Side-chain replacements in a minibinder against a Spirosoma DUF1493 family protein

Target sequence: MDELFTRLGQQWDETGFFGLLRDQNLRFDLGEQALEILKEIDFSELDQIPKQYISLLWFIPISMEWQGQRLADRTEKSILHQYIKLQSEILNELERILDVP

Starting binder sequence: MSREERKEVLRRAIEVLREAIAAFKREGRVSERAVAGIIIWLPMNFIVLEQRDKIEKLYRYYIENDMDLDVIIELLEELIEGLEEQLEELS

The predicted pose of the binder on its target:
Amino acid sequence: MDELFTRLGQQWDETGFFGLLRDQNLRFDLGEQALEILKEIDFSELDQIPKQYISLLWFIPISMEWQGQRLADRTEKSILHQYIKLQSEILNELERILDVP
Amino acid sequence: MSREERKEVLRRAIEVLREAIAAFKREGRVSERAVAGIIIWLPMNFIVLEQRDKIEKLYRYYIENDMDLDVIIELLEELIEGLEEQLEELS
Repeated sequence: MDELFTRLGQQWDETGFFGLLRDQNLRFDLGEQALEILKEIDFSELDQIPKQYISLLWFIPISMEWQGQRLADRTEKSILHQYIKLQSEILNELERILDVP
Repeated sequence: MSREERKEVLRRAIEVLREAIAAFKREGRVSERAVAGIIIWLPMNFIVLEQRDKIEKLYRYYIENDMDLDVIIELLEELIEGLEEQLEELS
């Protein structure tokens, strides 16, 4: 099994950034780890994106927007701004991943 | 985001989907990379998330099936219809 795939999947586990985010448990240290994992993804030499990676990536934009909306009502503005910045960085990496032929 | 900015986001999303359909029809086949891109790219904009059920339907077809041209076009047209309804509501 691909080590990078396993590390990305772990982000959705109950101890990973996206898993904890579903319960409104916002861990910026884990979010930075998730971002670094995304930065390691490089599909530039592949004709097609591996479907198993899409199963781990496709819900990230949806999850982060939903949880951001929930956080907006109960989180300090400085923390929400930090979250929005992290969201933007993660979405930028997804855009890079998709733009590679 | 202003009403005009929301309308422009919807128009752009519709244009991208129509361009993909046109390309698939010209080639007589579906680009899996283009479909994967649409699945991930559309939810990056908050306004498009009203269509999340249709995005999920496209994703599930993509992950579970070989890419049939007619099925993909139908799923993309369903997305366009939903986005057009949103655009009409803002007009």

The site is a largely helical face of the target, with a hydrophobic patch around Ile54, Trp58, Pro61, Ile62, Leu94 and Leu98, and with Lys51, Glu65 and Trp66 nearby. The 91-residue binder meets it mainly through its second and third helices. All structures and outcomes here come from computational prediction rather than measurement. Each round is compared with the working design, the best so far. Replaced residues belong to the binder and their contact partners to the target.

Round 1 tests E56W+M67Q. Glu56, in helix 3, rests against target Trp58, and the loop residue Met67 grazes Lys51. The pair is expected to hurt and is dropped. Both new residues keep the same partners, so the contacts do not explain the loss.

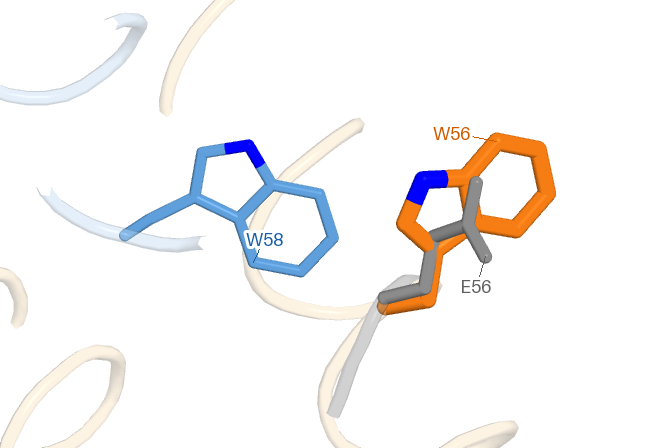
E56W beside target Trp58, with the old side chain gray, the new one orange and target residues blue. Only one of the repeated predictions is pictured each time, with dashes for its possible hydrogen bonds; the text counts only contacts that most of the models share.

Round 2 tests A36G+F46Y in helix 2, where Ala36 sits against target Ile54 and Phe46 against Glu65 and Gln69. These replacements are also expected to hurt. Gly36 only brushes Ile54 and Leu98, and Tyr46 retains Glu65 alone. Glycine may cost both packing and helix stability.

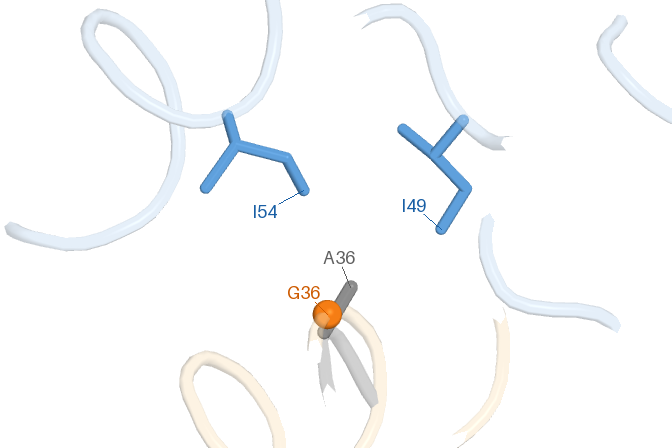
A36G with target Ile49 and Ile54.

In round 3, E56P+Y59E replaces two helix 3 residues: Glu56, on target Trp58, and Tyr59, which covers Ile54, Ser55 and Trp58. The change is expected to hurt badly, and no reliable complex is predicted. Proline probably disturbs the helix, while glutamate puts a charge where a ring covered nonpolar surface.

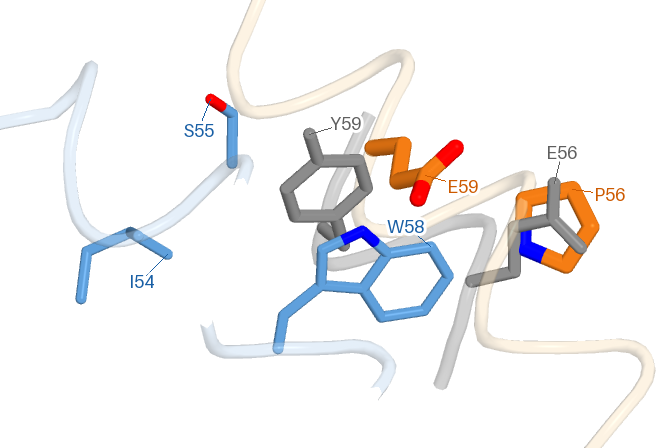
Y59E and E56P, overlaid on the earlier pose, with target Ile54, Ser55 and Trp58.

Round 4 tests P43Q+F46Y in helix 2. Pro43 contacts target Pro61 and Ile62, and Phe46 contacts Glu65 and Gln69. The pair is expected to help greatly and enters the working design. Gln43 keeps both of proline's partners, lies against Trp58 and hydrogen-bonds to its backbone. Tyr46 sits against Ile62 and Trp66, with a hydrogen bond to the latter. Binder Ile40 also gains target Val100 and binder Ile47 gains Glu65, while binder Leu49 and Tyr59 lose Glu65 and Ile54, respectively. Tyr46 lacked its hydrogen bond in round 2, so removing the proline may let the helix settle into a better fit.

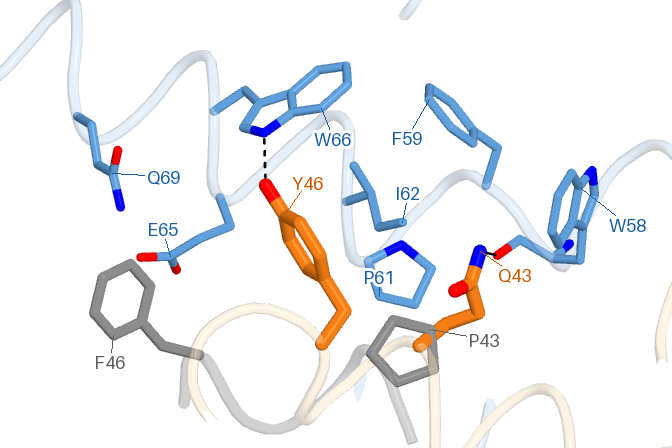
P43Q and F46Y with target Trp58, Pro61, Ile62, Glu65 and Trp66.

Round 5 applies I40K+Y46I. Ile40 lies among target Trp58, Leu98 and Val100, and Tyr46 holds Ile62 and Trp66. The pair is expected to hurt severely, leaving no dependable binding pose. Lysine would bring charge into a hydrophobic patch, and isoleucine cannot make tyrosine's hydrogen bond.

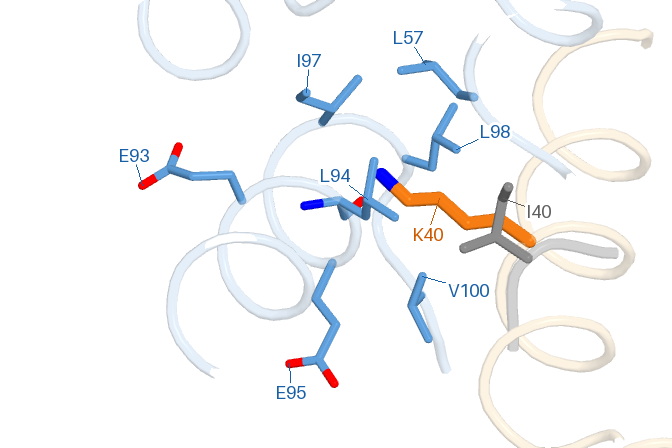
I40K, overlaid on the earlier pose, near target Leu57, Leu94, Leu98 and Val100.

Round 6 tests E32L+Y59R. Glu32, in helix 2, skims target Gln48, Ile49 and Lys51, while Tyr59 rests on Ser55 and Trp58. This too is expected to hurt badly, and the binder cannot be placed with confidence. Flexible, charged arginine may be a poor substitute for the ring.

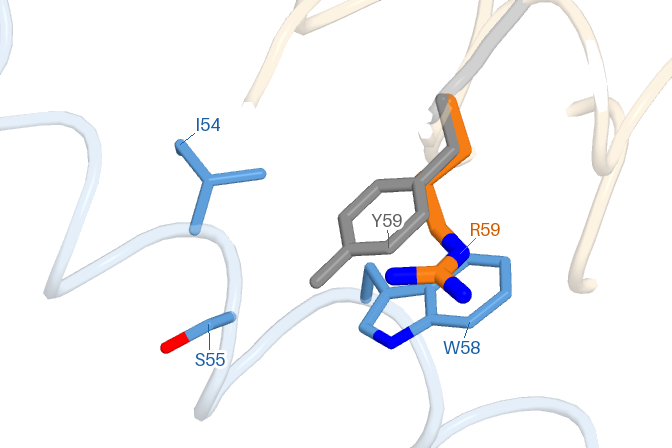
Y59R, overlaid on the earlier pose, with target Ile54, Ser55 and Trp58.

Round 7 combines I38V+Y59R. Ile38, in helix 2, has only a glancing contact with target Pro101, and Tyr59 lies on Ser55 and Trp58. The combination is expected to hurt greatly, again without a reliable pose. Since I38V is conservative and peripheral, suspicion falls on the replacement shared with round 6.

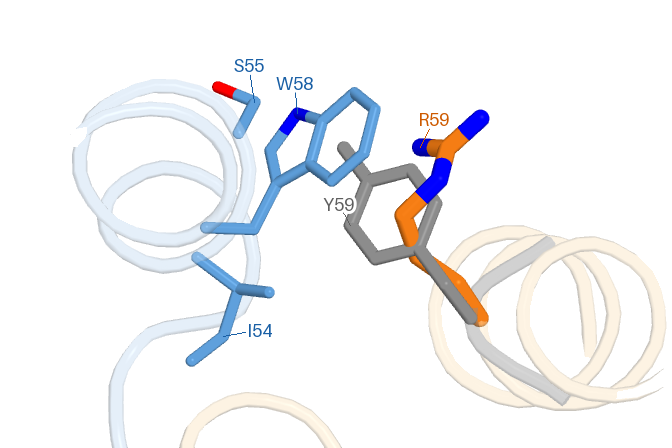
Y59R with target Ile54, Ser55 and Trp58.

Round 8 tests R12K+I47T. Arg12, in helix 1, grazes target Pro101, and Ile47, in helix 2, leans on Glu65. The pair is expected to make little difference and is not kept. Lys12 has no lasting contact, Thr47 just reaches Glu65 and Gln69, and binder Tyr59 regains target Ile54. Neither original side chain appears to contribute much here.

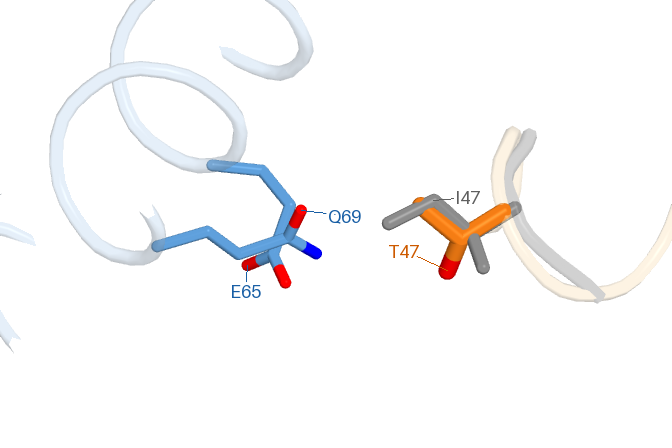
I47T with target Glu65 and Gln69.

Round 9 introduces R33F+Y59F. Arg33, in helix 2, touches target Ile49 and hydrogen-bonds to the backbone of target Phe43 and Leu46; Tyr59 contacts Ser55 and Trp58. Together the replacements are expected to hurt substantially. Phe33 lies against Ile49 and Leu98 but cannot form those hydrogen bonds. Phe59 still covers Ile54, Ser55 and Trp58, so the lost bonds at position 33 are the more visible explanation, although the missing tyrosine hydroxyl may matter.

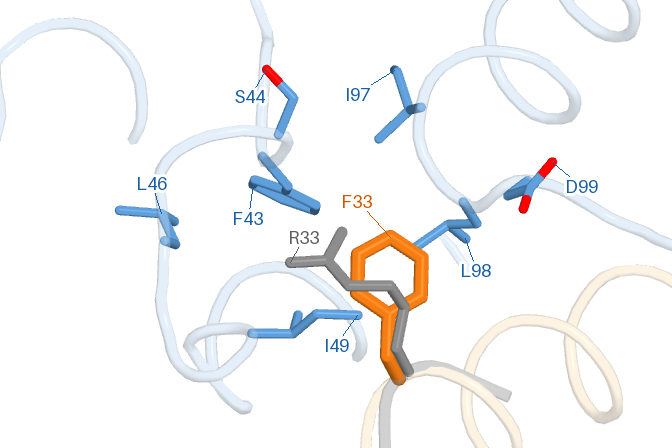
R33F with target Phe43, Leu46, Ile49, Leu98 and Asp99.

Round 10 tests E32D+R33K. Glu32 lightly touches target Gln48, Ile49 and Lys51, and Arg33 has its backbone hydrogen bonds and Ile49 contact. The pair is expected to help and is carried forward. Asp32 hydrogen-bonds to the Ile49 backbone. Lys33 runs along target Phe43, Ile49 and Leu98 and forms a salt bridge with Asp99, and binder Tyr59 recovers target Ile54. Lysine plausibly suits this spot by combining a nonpolar stem with a charged tip.

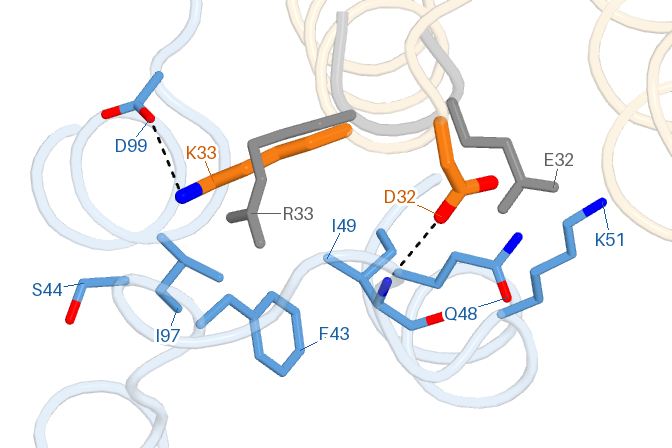
R33K and E32D with target Phe43, Gln48, Ile49, Lys51 and Asp99.

In round 11, E56K+Y59E replaces Glu56, now only brushing target Trp58, and Tyr59, which spans Ile54, Ser55 and Trp58. It is expected to hurt badly, with no trustworthy pose. This repeats round 3 without a proline, strengthening the inference that glutamate cannot stand in for Tyr59.

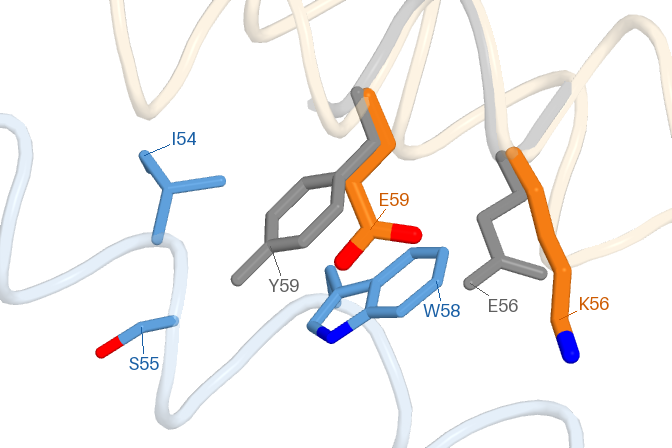
Y59E and E56K, overlaid on the earlier pose, with target Ile54, Ser55 and Trp58.

Round 12 tests R52M+N65V. Arg52, in helix 3, lies against target Trp66, and the loop residue Asn65 makes a backbone hydrogen bond to Lys51. The pair is expected to hurt greatly. Met52 contacts Trp58 instead, and Val65 hardly reaches Lys51. Binder Tyr46 loses its hydrogen bond to target Trp66, binder Gln43 loses Ile62 and binder Met44 loses Leu94, suggesting that the disturbance spreads across the interface.

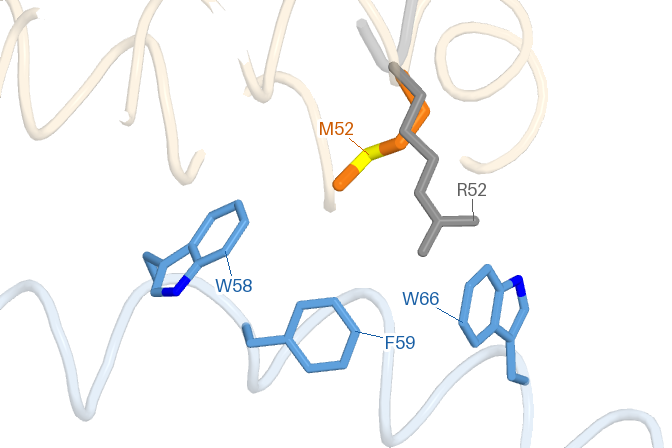
R52M with target Trp58, Phe59 and Trp66.

Round 13 applies I40F+Q43A. Ile40 nestles among target Leu57, Trp58, Leu94, Leu98 and Val100, while Gln43 contacts Trp58, Pro61 and Ile62 and bonds to the Trp58 backbone. The replacements are expected to hurt. Phe40 trades Leu57 and Trp58 for Pro61 and Glu95, and Ala43 loses Pro61 and the hydrogen bond. Some contacts form elsewhere, but binder Ala36 loses target Ile54 and binder Met44 loses Leu91 and Leu94. The bulkier ring may displace its neighbors.

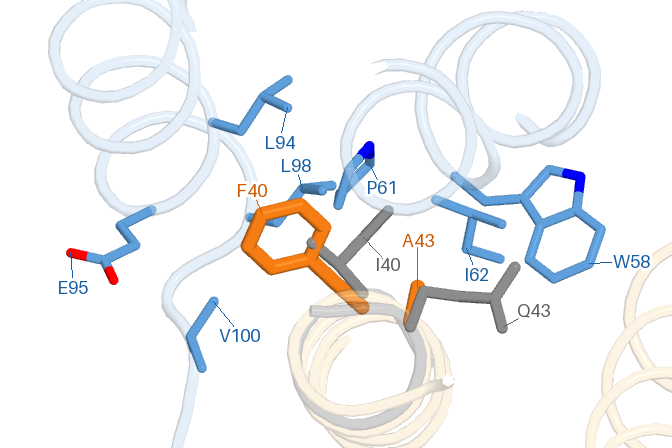
I40F and Q43A with target Trp58, Pro61, Ile62, Leu94, Leu98 and Val100.

Round 14 tests I40E+E56Y, with Ile40 in the same hydrophobic cluster and Glu56 at the edge of target Trp58. The pair is expected to hurt severely. Tyr56 lies on Trp58, and Glu40 contacts Trp58, Pro61, Leu98 and Val100 but not Leu57 or Leu94. Despite gains elsewhere, binder Ala36, Ile39 and Arg52 lose target Ile54, Trp58 and Trp66, respectively. Burying a carboxylate among nonpolar residues is the likely cost.

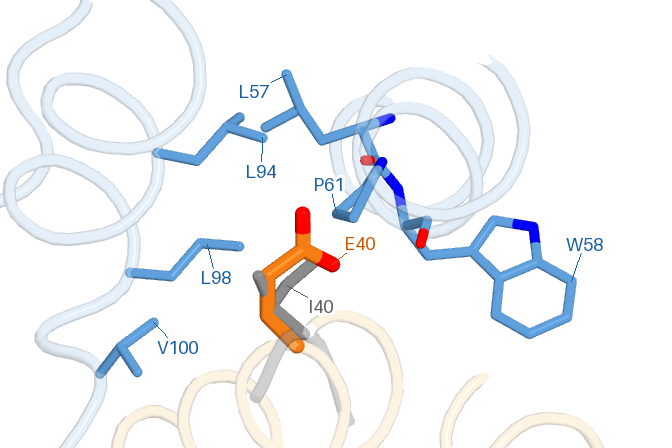
I40E with target Leu57, Trp58, Pro61, Leu94, Leu98 and Val100.

Round 15 introduces G37M+W41V in helix 2. Gly37 lies just within reach of target Leu98, Val100 and Pro101, and Trp41 rests on the latter two. The change is expected to hurt greatly and yields no reliable complex. Methionine may crowd the target's C-terminal tail, while valine offers it far less surface than tryptophan.

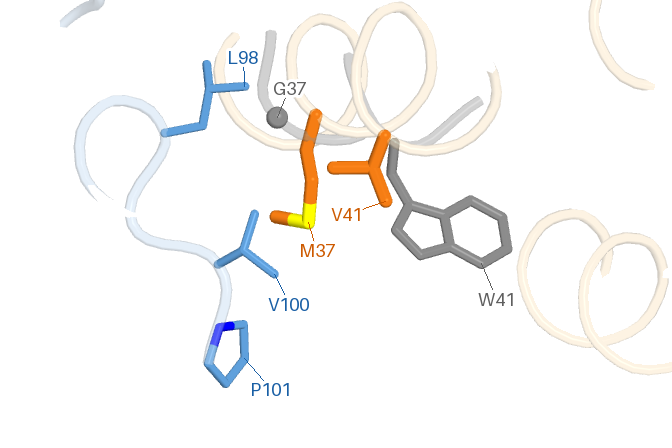
G37M and W41V with target Leu98, Val100 and Pro101.

Round 16 tests W41F+I47R. Trp41 contacts target Val100 and Pro101, and Ile47 contacts Glu65. The pair is expected to help and joins the working design. Phe41 keeps a ring against Pro101, and Arg47 forms a salt bridge with Glu65. Charge pairing probably suits this acidic neighbor better than isoleucine does, though neither replacement is tested alone.

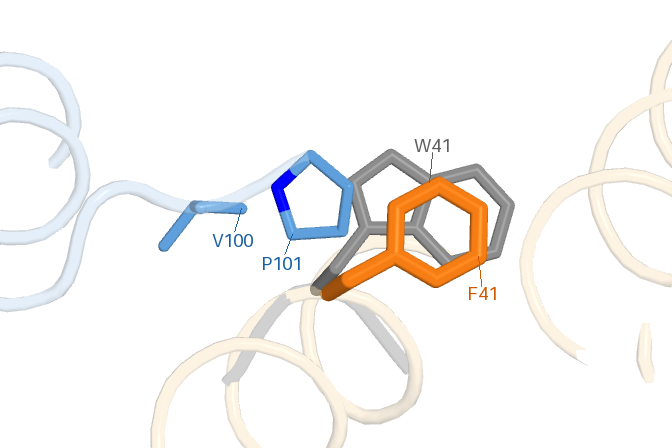
W41F with target Val100 and Pro101.

Round 17 applies D32L+F41S. Asp32 now only skims target Gln48, Ile49 and Lys51, and Phe41 rests on Pro101. The pair is expected to hurt badly, with no dependable pose, and is dropped. Serine removes the ring at Pro101, and leucine may suit the partly polar edge poorly.

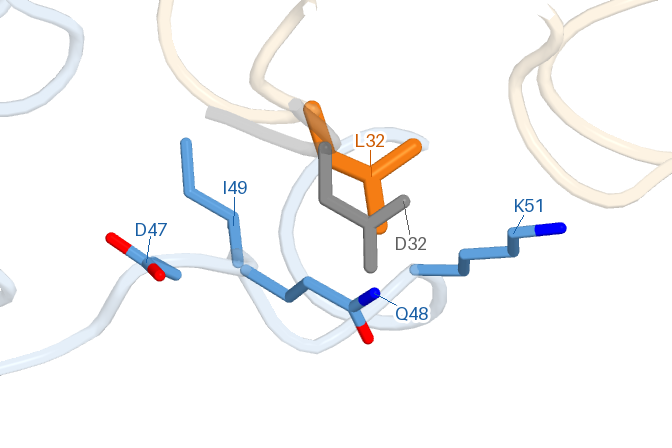
D32L with target Asp47, Gln48, Ile49 and Lys51.

The best design overall is that of round 16. It carries E32D+R33K+W41F+P43Q+F46Y+I47R and is predicted to be far better than the start, with a confidently modelled interface.

Final binder sequence: MSREERKEVLRRAIEVLREAIAAFKREGRVSDKAVAGIIIFLQMNYRVLEQRDKIEKLYRYYIENDMDLDVIIELLEELIEGLEEQLEELS

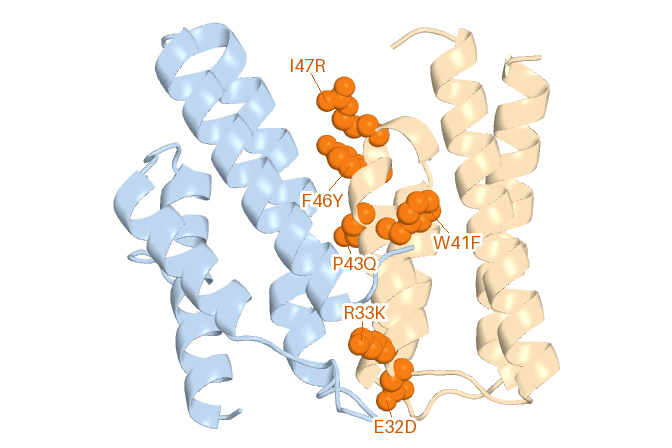
The final complex, with the target pale blue, the binder pale orange and side chains that differ from the start as orange spheres.

Because all replacements were paired, individual preferences remain inferences. For the target's hydrophobic center, the predictions favor binder Ile40, flanked by Ala36, Ile39 and Met44, with Tyr59 over target Ile54, Ser55 and Trp58. They also favor an aromatic ring at binder position 41 against target Pro101. Polar groups fare well where they have a partner: binder Gln43 with the target's Trp58 backbone, Tyr46 with Trp66, Lys33 with Asp99 and Arg47 with Glu65. Binder Tyr62 and Asn65 hold target Lys51 through backbone hydrogen bonds.

The predictions weigh against charge or extra bulk at binder position 40, against replacing Tyr59, especially with a charged residue, and against small side chains at 41. Leucine at 32, phenylalanine at 33, glycine at 36, methionine at 37 and the R52M+N65V pair appear only in designs expected to bind less well.